A glutamate on a helix stands out at this binding site, bordering a nonpolar patch of valines and leucines. The target is a Streptomyces carrier domain-containing protein, possibly just one domain of it, and the binder is a nanobody. All structures and outcomes here are predicted by computer rather than measured, so real binding may differ.

Target sequence: MSVTDVVRRVLPEDRAGALSGPDQELRDLGLGSLELVGLLVAIEDAFSVRLPADVMHQATFRSVRTLTAALRTATEAEDPHARPR

Starting nanobody: EVQLVESGGGLVKPGGSLRLSCAASGFISSRQLLAWFRQAPGKEREFVSAIFWFGLTDYARSVKGRFTISRDNAKNSLYLQMNSLRAEDTAVYYCAAFEYIRGGGRKKLTLYWGQGTLVTVSS

Computed backbone of the complex, before any changes:
């Protein structure tokens, strides 16, 4: 399951189809604070990860690209098999 | 049991200021999105402002620049500083908490509401 798939599930149904690429501003598609807390839950559940506090800021949730980068960092920090990387 | 208790509402003249407080208790996680909503007579409840446990804030366009949300995580308290108040800010203000629980291999989000505090802005 991709980050894009998870984001589409959280966005308002009538806006999910407008997610056109990894740099699309998620706030323009209806990602307010309530949607964002739902996205955080869905992301951490789907990827079995805890996003650390140092990646939790407004820029992280700007787009699929920035969220994917934060997720990659969190996955490397929590998965012992990812540490040598 | 999670409880949210608002205080600080009252009557204030246009252009005045008021500070709302919300005392929270009973959370079982350290992760909550805390928020203020308001409901004017005859209207639907609307979002005012929110603040994440990690400090990210959000404001409705109608209050941005006039209202400031803050929280004290040690006290589980939420605040709303309201400046430059207008008649259209008259409403019952509700504290809300979206508690994110991560434990036992399960993750969930639970919504709690306070009972509200009345703010009246009138000449």
């Amino acid at each position: 399951m991709s980050v894009t798939d998870v984001v589409r599930r959280v966005l308002p149904e009538d806006r999910a189809g407008a997610l056109s690429g990894p740099d699309q501003e998620l706030r323009d598609l209806g990602l307010g604070s309530l949607e964002l807390v739902g996205l955080l839950v869905a992301i951490e559940d789907a990827f079995s990860v805890r996003l650390p506090a140092d990646v939790m800021h407004q820029a992280t949730f700007r787009s699929v690209r920035t969220l994917t980068a934060a997720l990659r960092t969190a996955t490397e920090a929590e998965d012992p098999h990812a540490r040598p990387r | 049991e999670v409880q949210l208790v608002e205080s600080g509402g009252g009557l204030v003249k246009p252009g005045g200021s008021l500070r709302l407080s919300c005392a929270a208790s009973g959370f079982i996680s350290s992760r909550q999105l805390l928020a203020w909503f308001r409901q004017a007579p005859g209207k639907e409840r609307e979002f005012v402002s929110a603040i994440f446990w990690f400090g990210l804030t959000d404001y409705a366009r109608s209050v941005k620049g006039r209202f400031t949300i803050s929280r004290d995580n040690a006290k589980n308290s939420l605040y709303l500083q309201m400046n430059s108040l207008r008649a259209e800010d008259t409403a019952v203000y509700y504290c809300a908490a979206f508690e994110y629980i991560r434990g036992g291999g399960r993750k969930k989000l639970t919504l709690y509401w306070g009972q509200g505090t009345l703010v009246t802005v009138s000449s």

Numbering is sequential along each chain. The nanobody's CDR1 and CDR3 loops meet at that glutamate, target Glu44, while CDR2 reaches target Arg27, Ser33 and Met56. Every mutation is in the binder, and each mutant is built on and compared with the reference, the best design so far.

## Mutant 1

Q: What does Tyr100Leu do in CDR3?

A: The modelled interface deteriorates. Tyrosine rests against target Val41 and Glu44 and hydrogen-bonds to the latter. Leucine cannot form that bond and only grazes both residues, which probably explains the loss.

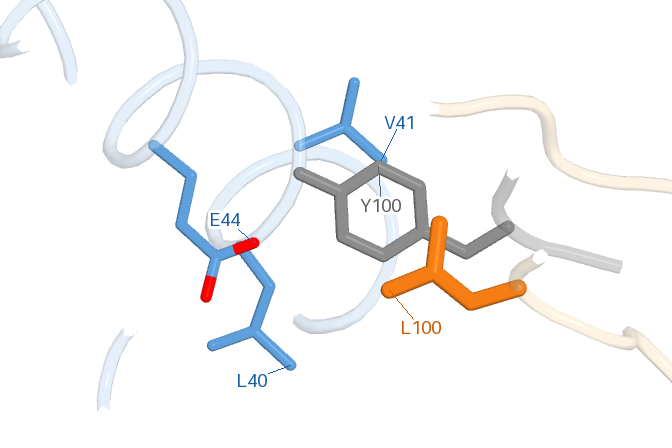
Tyr100Leu is shown with the old side chain gray, the new one orange, and target Leu40, Val41 and Glu44 blue. The close-ups each come from a single predicted structure, whose polar contacts are dashed; a bond that most other predictions lack is treated as absent in the text.

## Mutant 2

Q: How does Leu109Trp, also in CDR3, fare?

A: The modelled interface deteriorates sharply. Leucine lies against target Val37 and Val41, whereas the mutant cannot be placed reliably on the target. The indole may be too bulky for this spot.

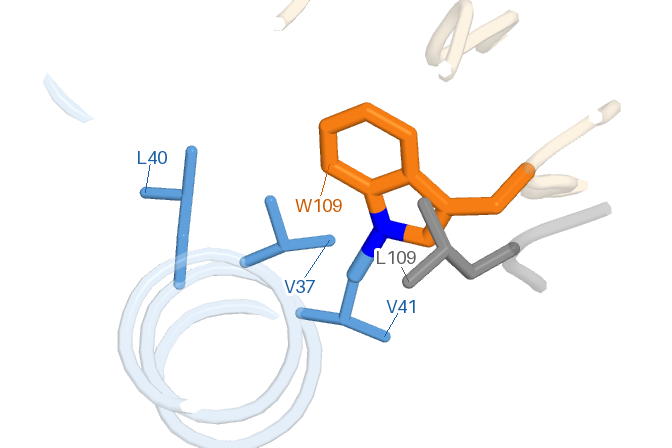
Leu109Trp appears beside target Val37, Leu40 and Val41.

## Mutant 3

Q: What follows from Ile28Thr+Tyr100Trp+Lys107Arg?

A: A large deterioration of the modelled interface follows. Binder Ile28, in CDR1, has no lasting contact, but Tyr100 touches target Val41 and Glu44, and Lys107 lies along target Glu44 and Asp45. No dependable binding arrangement emerges. Arginine keeps the charge, so the larger ring is a suspect, though an unproven one.

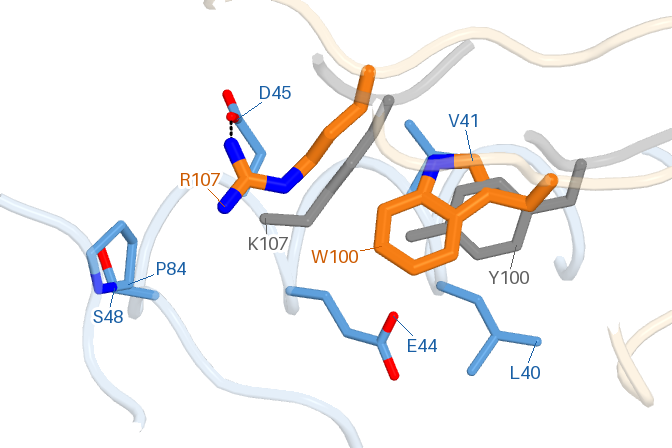
Tyr100Trp+Lys107Arg is drawn with target residues including Val41, Glu44 and Asp45.

## Mutant 4

Q: What about three aromatic replacements, Phe54Trp+Asp58Tyr+Tyr100Phe?

A: The modelled interface deteriorates greatly, and the nanobody's position becomes uncertain. In the reference's CDR2, Phe54 touches target Met56, while Asp58 forms a salt bridge with target Arg27 and hydrogen bonds with target Ser33. Losing that carboxylate may matter, although the other mutations could contribute.

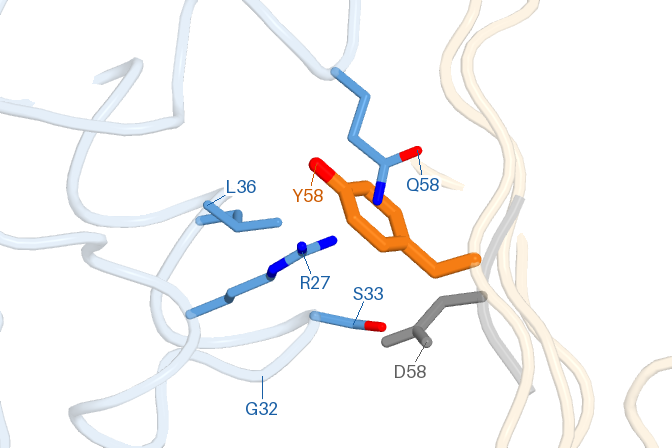
Asp58Tyr is shown near target Arg27, Gly32, Ser33, Leu36 and Gln58.

## Mutant 5

Q: How does Leu56Phe+Asp58Gly+Arg102Leu compare?

A: Here the modelled interface deteriorates severely. Binder Leu56 originally touches target Gln58, and binder Asp58 and Arg102 pair with target Arg27 and Glu44 respectively. Removing both charges may explain why no clear binding mode remains.

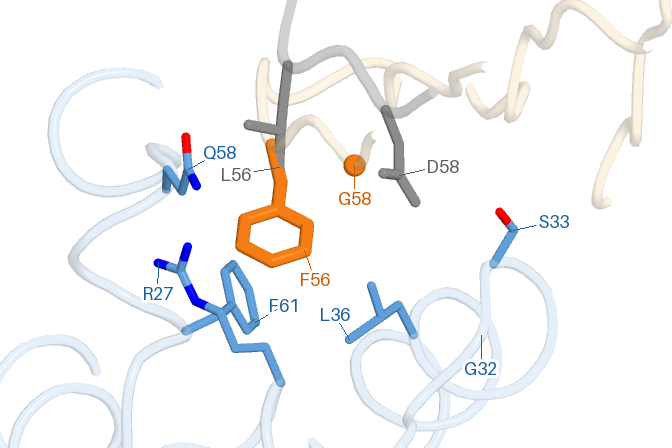
Leu56Phe+Asp58Gly appears with target residues including Arg27, Ser33 and Gln58.

## Mutant 6

Q: What is the effect of Leu56Arg+Tyr100Leu+Leu109Asp?

A: The modelled interface deteriorates steeply, leaving no trustworthy placement. Charged residues replace the leucines that touch target Gln58, Val37 and Val41, and Tyr100Leu is already unfavorable alone. Burying aspartate against valines would strip away its water without offering a polar partner, a plausible added cost.

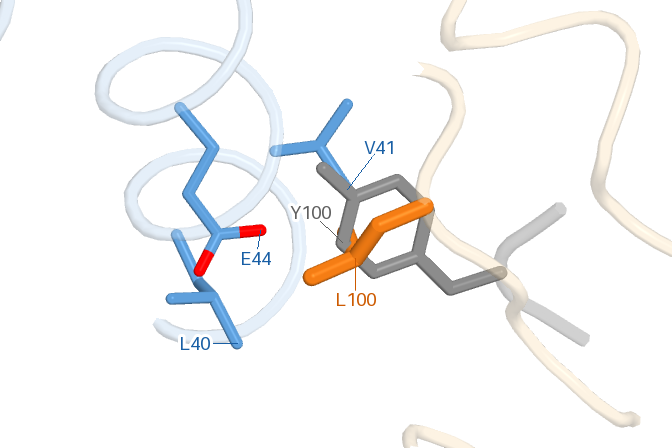
Tyr100Leu is drawn beside target Leu40, Val41 and Glu44.

## Mutant 7

Q: What happens with Arg31His+Leu33Tyr+Tyr100His, spanning CDR1 and CDR3?

A: The modelled interface deteriorates. Binder position 31 trades a salt bridge with target Glu44 for a hydrogen bond to target Arg50. Tyr33 keeps leucine's contacts with target Ser33 and Val37, hydrogen-bonds to that serine and reaches target Leu34. His100 still bonds to target Glu44 but loses Val41, while binder Phe98 gains target Val37. The gains apparently fail to offset the losses.

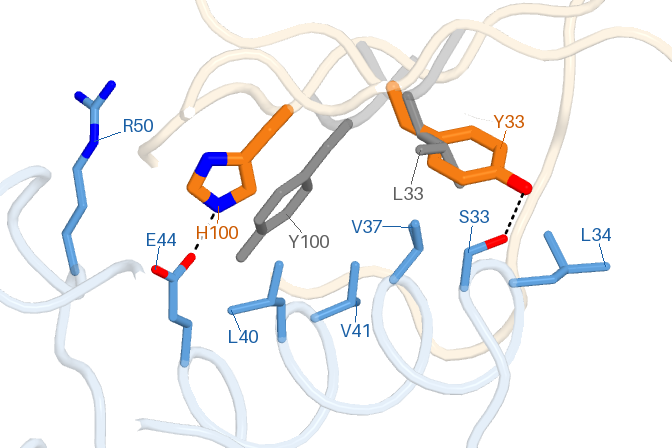
Leu33Tyr+Tyr100His appears with target residues including Ser33, Leu34, Val37 and Glu44.

## Mutant 8

Q: Where does Asp58Trp+Tyr100Val+Lys107Tyr lead?

A: It leads to a major deterioration of the modelled interface, with no reliable new contacts to read. The binder gives up the carboxylate facing target Arg27, the hydroxyl bonding to target Glu44 and a positive charge near target Asp45. Any of these could contribute.

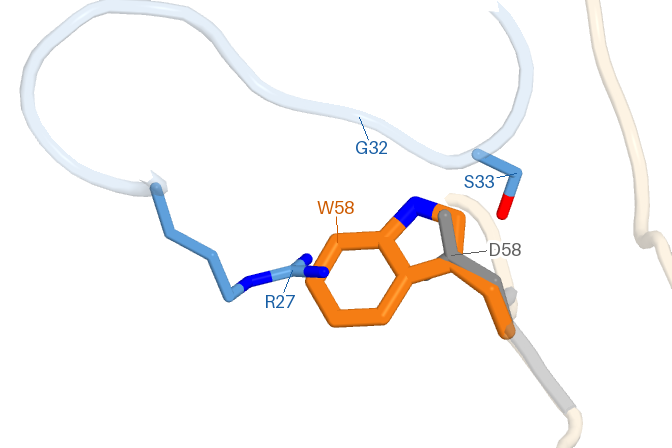
Asp58Trp is overlaid on the reference pose beside target Arg27, Gly32 and Ser33.

## Mutant 9

Q: What does Tyr100Phe+Arg102Tyr+Lys107Pro do in CDR3?

A: The modelled interface improves, and this mutant becomes the reference. Phe100 gives up the hydrogen bond to target Glu44 and settles on target Val37, Leu40 and Val41, a natural setting for a nonpolar ring. Tyr102 replaces arginine's salt bridge to Glu44 with a hydrogen bond and leans on target Arg50, probably relieving repulsion between positive charges. Pro107 keeps lysine's contacts with target Glu44 and Asp45 and adds Val41.

Elsewhere, binder Trp53 and Phe54 gain target Met56 and His57 respectively, and binder Arg106 forms a salt bridge with target Asp45, though Asp58 loses its bridge to target Arg27. No single mutation can take the credit.

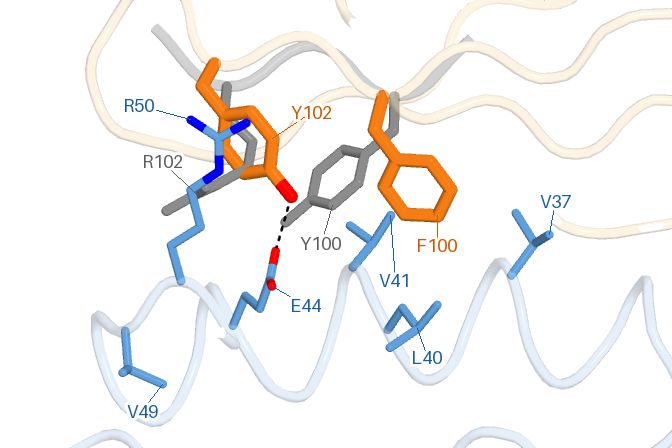
Tyr100Phe+Arg102Tyr is shown with target Val37, Leu40, Val41, Glu44, Val49 and Arg50.

## Mutant 10

Q: How does the new reference respond to Arg31Asn in CDR1?

A: Its modelled interface deteriorates sharply. Arg31 forms a salt bridge with target Glu44, lies against target Arg50 and hydrogen-bonds to the backbone of target Leu51. Asparagine, shorter and neutral, holds no stable contact, suggesting that arginine's interactions outweigh the nearby like charge. Packing against target Asp45 also shifts from binder Pro107 to Arg106.

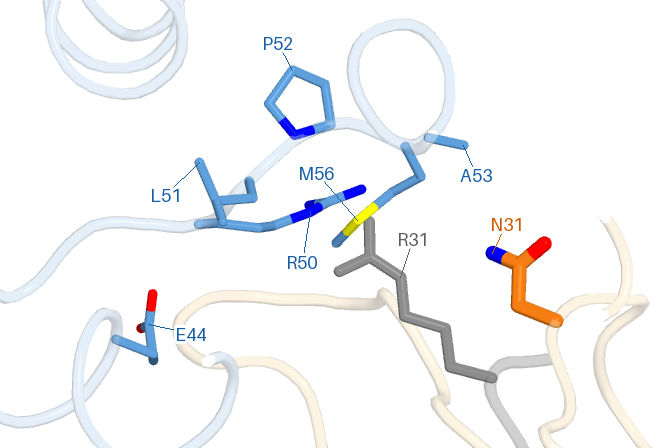
Arg31Asn appears with target residues including Glu44, Arg50 and Leu51.

## Mutant 11

Q: What does Arg31Ser do at the same position?

A: Again the modelled interface deteriorates greatly, this time without a settled placement. Serine is uncharged and probably too short to span target Glu44 and the Leu51 backbone as arginine does.

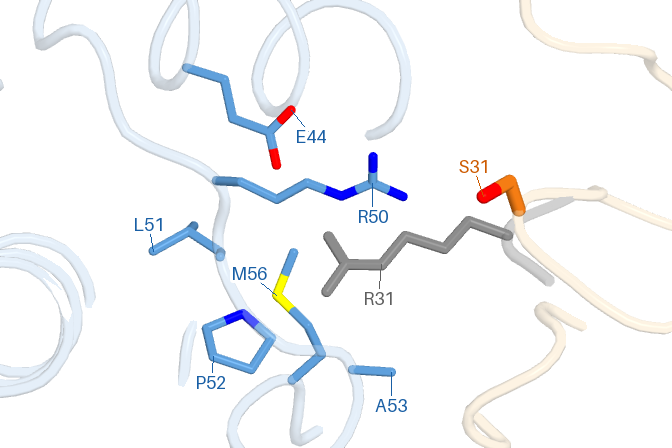
Arg31Ser is drawn with target residues including Glu44, Arg50 and Leu51.

## Mutant 12

Q: What comes of Phe100Trp+Pro107Leu+Lys108Arg in CDR3?

A: The modelled interface deteriorates heavily, and the binding mode is unresolved. In the reference, Phe100 covers the nonpolar patch, Pro107 touches target Val41, Glu44 and Asp45, and Lys108 has no regular partner. Added bulk or the loss of proline's rigidity could disturb the loop.

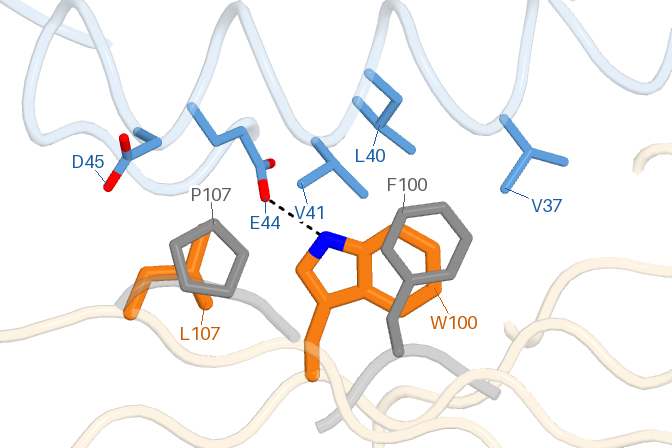
Phe100Trp+Pro107Leu appears beside target Val37, Leu40, Val41, Glu44 and Asp45.

## Mutant 13

Q: What does Phe100Trp do alone?

A: It is enough to make the modelled interface deteriorate sharply. Tryptophan touches target Val37, Leu40 and Val41 just as phenylalanine does, so the contacts do not explain the result.

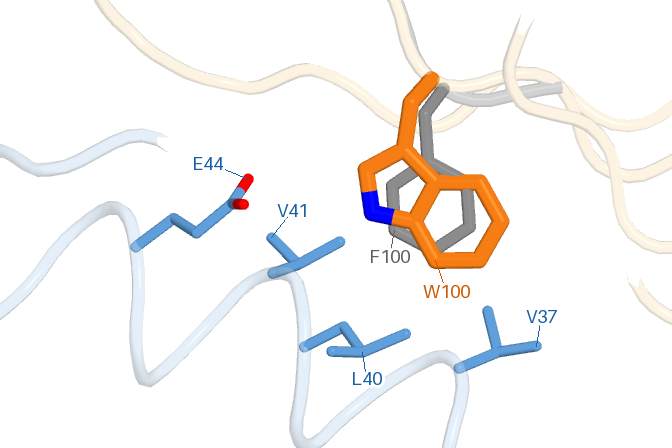
Phe100Trp is shown against target Val37, Leu40, Val41 and Glu44.

## Mutant 14

Q: How does Asp58Leu fare in CDR2?

A: The modelled interface deteriorates severely, with no convincing placement. Even without its salt bridge, Asp58 hydrogen-bonds to the backbone and side chain of target Ser33. Leucine's side chain can do neither, which suggests that these bonds help anchor the nanobody.

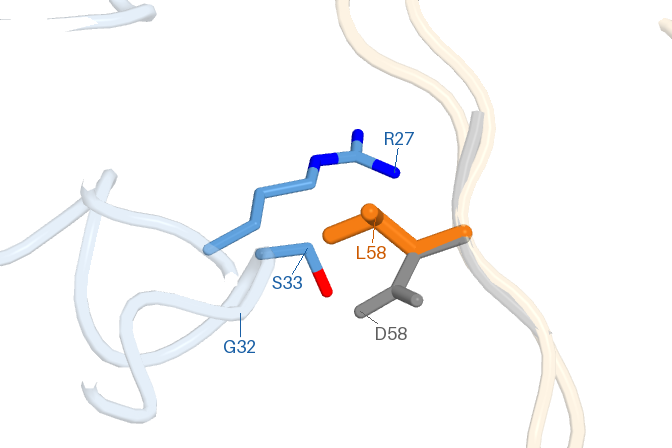
Asp58Leu is overlaid on the reference pose near target Arg27, Gly32 and Ser33.

## Mutant 15

Q: What is the effect of Phe98Val in CDR3?

A: The modelled interface holds about steady, and the reference keeps Phe98. The ring touches target Leu34, whereas valine has no persistent contact. Binder Leu33, Phe100 and Pro107 lose some packing, but binder Leu56 and Arg106 gain target Leu36 and Val41 respectively, perhaps compensating.

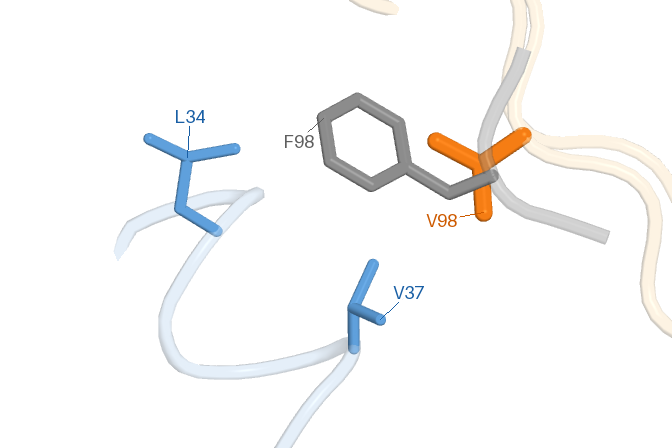
Phe98Val appears beside target Leu34 and Val37.

## Mutant 16

Q: What happens with Leu109Val in CDR3?

A: The modelled interface improves, and Val109 is carried into the reference. Both the old and new side chains touch target Val37, so the local contacts do not explain the gain. Binder Asp58 regains its salt bridge with target Arg27, possibly because the smaller residue lets the nanobody sit differently.

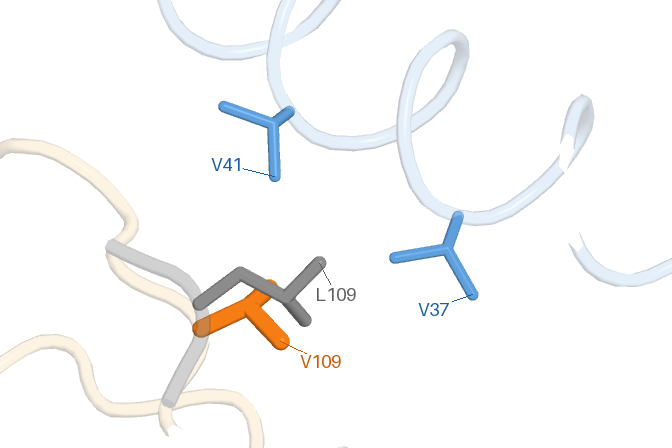
Leu109Val is drawn with target Val37 and Val41.

## Mutant 17

Q: How does Phe52Glu+Phe54Val+Tyr102Gln compare?

A: The modelled interface deteriorates greatly, and the new contacts are uncertain. In the reference, Phe52 covers target Ser33, Leu36 and Val37, Phe54 meets target Met56, His57 and Phe61, and Tyr102 engages target Glu44 and Arg50. Removing these rings while putting a charge on a largely nonpolar surface is a likely cause.

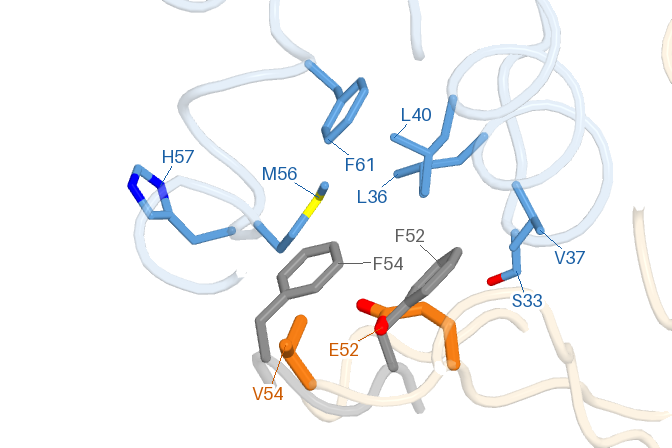
Phe52Glu+Phe54Val appears with target residues including Leu36, Val37, Met56 and Phe61.

## Mutant 18

Q: What does Leu33Pro+Trp53Asn+Lys108Tyr bring?

A: It brings a large deterioration of the modelled interface, with no well-defined placement. Binder Leu33 normally touches target Ser33 and Val37, Trp53 rests on target Met56, and Lys108 has no lasting contact. Proline may distort the backbone and asparagine offers little nonpolar surface, but the effects cannot be separated.

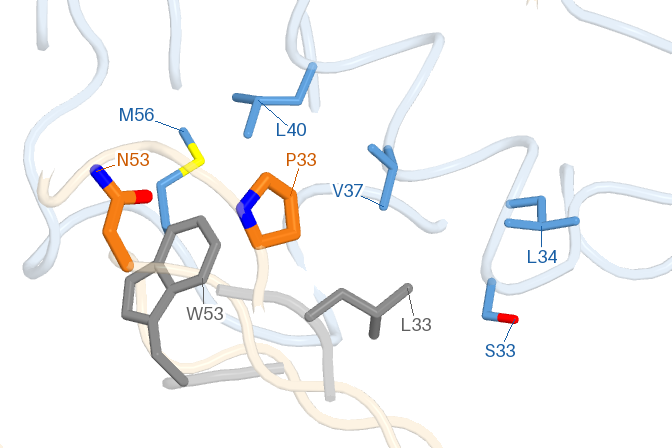
Leu33Pro+Trp53Asn is shown with target Ser33, Leu34, Val37, Leu40 and Met56.

## What the predictions favor

The best design is mutant 16, carrying Tyr100Phe+Arg102Tyr+Lys107Pro+Leu109Val. Its modelled interface improves greatly on the start and is predicted with moderate confidence.

Final nanobody: EVQLVESGGGLVKPGGSLRLSCAASGFISSRQLLAWFRQAPGKEREFVSAIFWFGLTDYARSVKGRFTISRDNAKNSLYLQMNSLRAEDTAVYYCAAFEFIYGGGRPKVTLYWGQGTLVTVSS

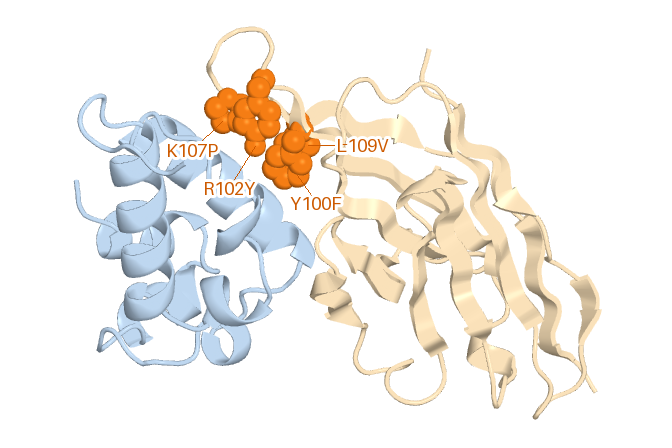
The whole final complex shows the target in pale blue, the binder in pale orange and the mutated side chains as orange spheres.

The predictions favor nonpolar cover over target Val37, Leu40 and Val41, with phenylalanine at binder position 100 and a compact valine at 109. Phe100 succeeds as part of a set with Tyr102 and Pro107, which put uncharged side chains beside target Glu44, Asp45 and Arg50. Binder Leu33 and the CDR2 aromatics Phe52, Trp53 and Phe54 extend the packing and seem worth keeping, although they are only mutated in combinations. Position 98 tolerates valine.

They also favor two polar anchors on the binder: a long, positive Arg31 for target Glu44 and the Leu51 backbone, and a short, acidic Asp58 for target Ser33 and Arg27. They disfavor replacing either anchor, placing tryptophan at 100 or 109 and, less certainly, putting acidic side chains against the target's nonpolar patch.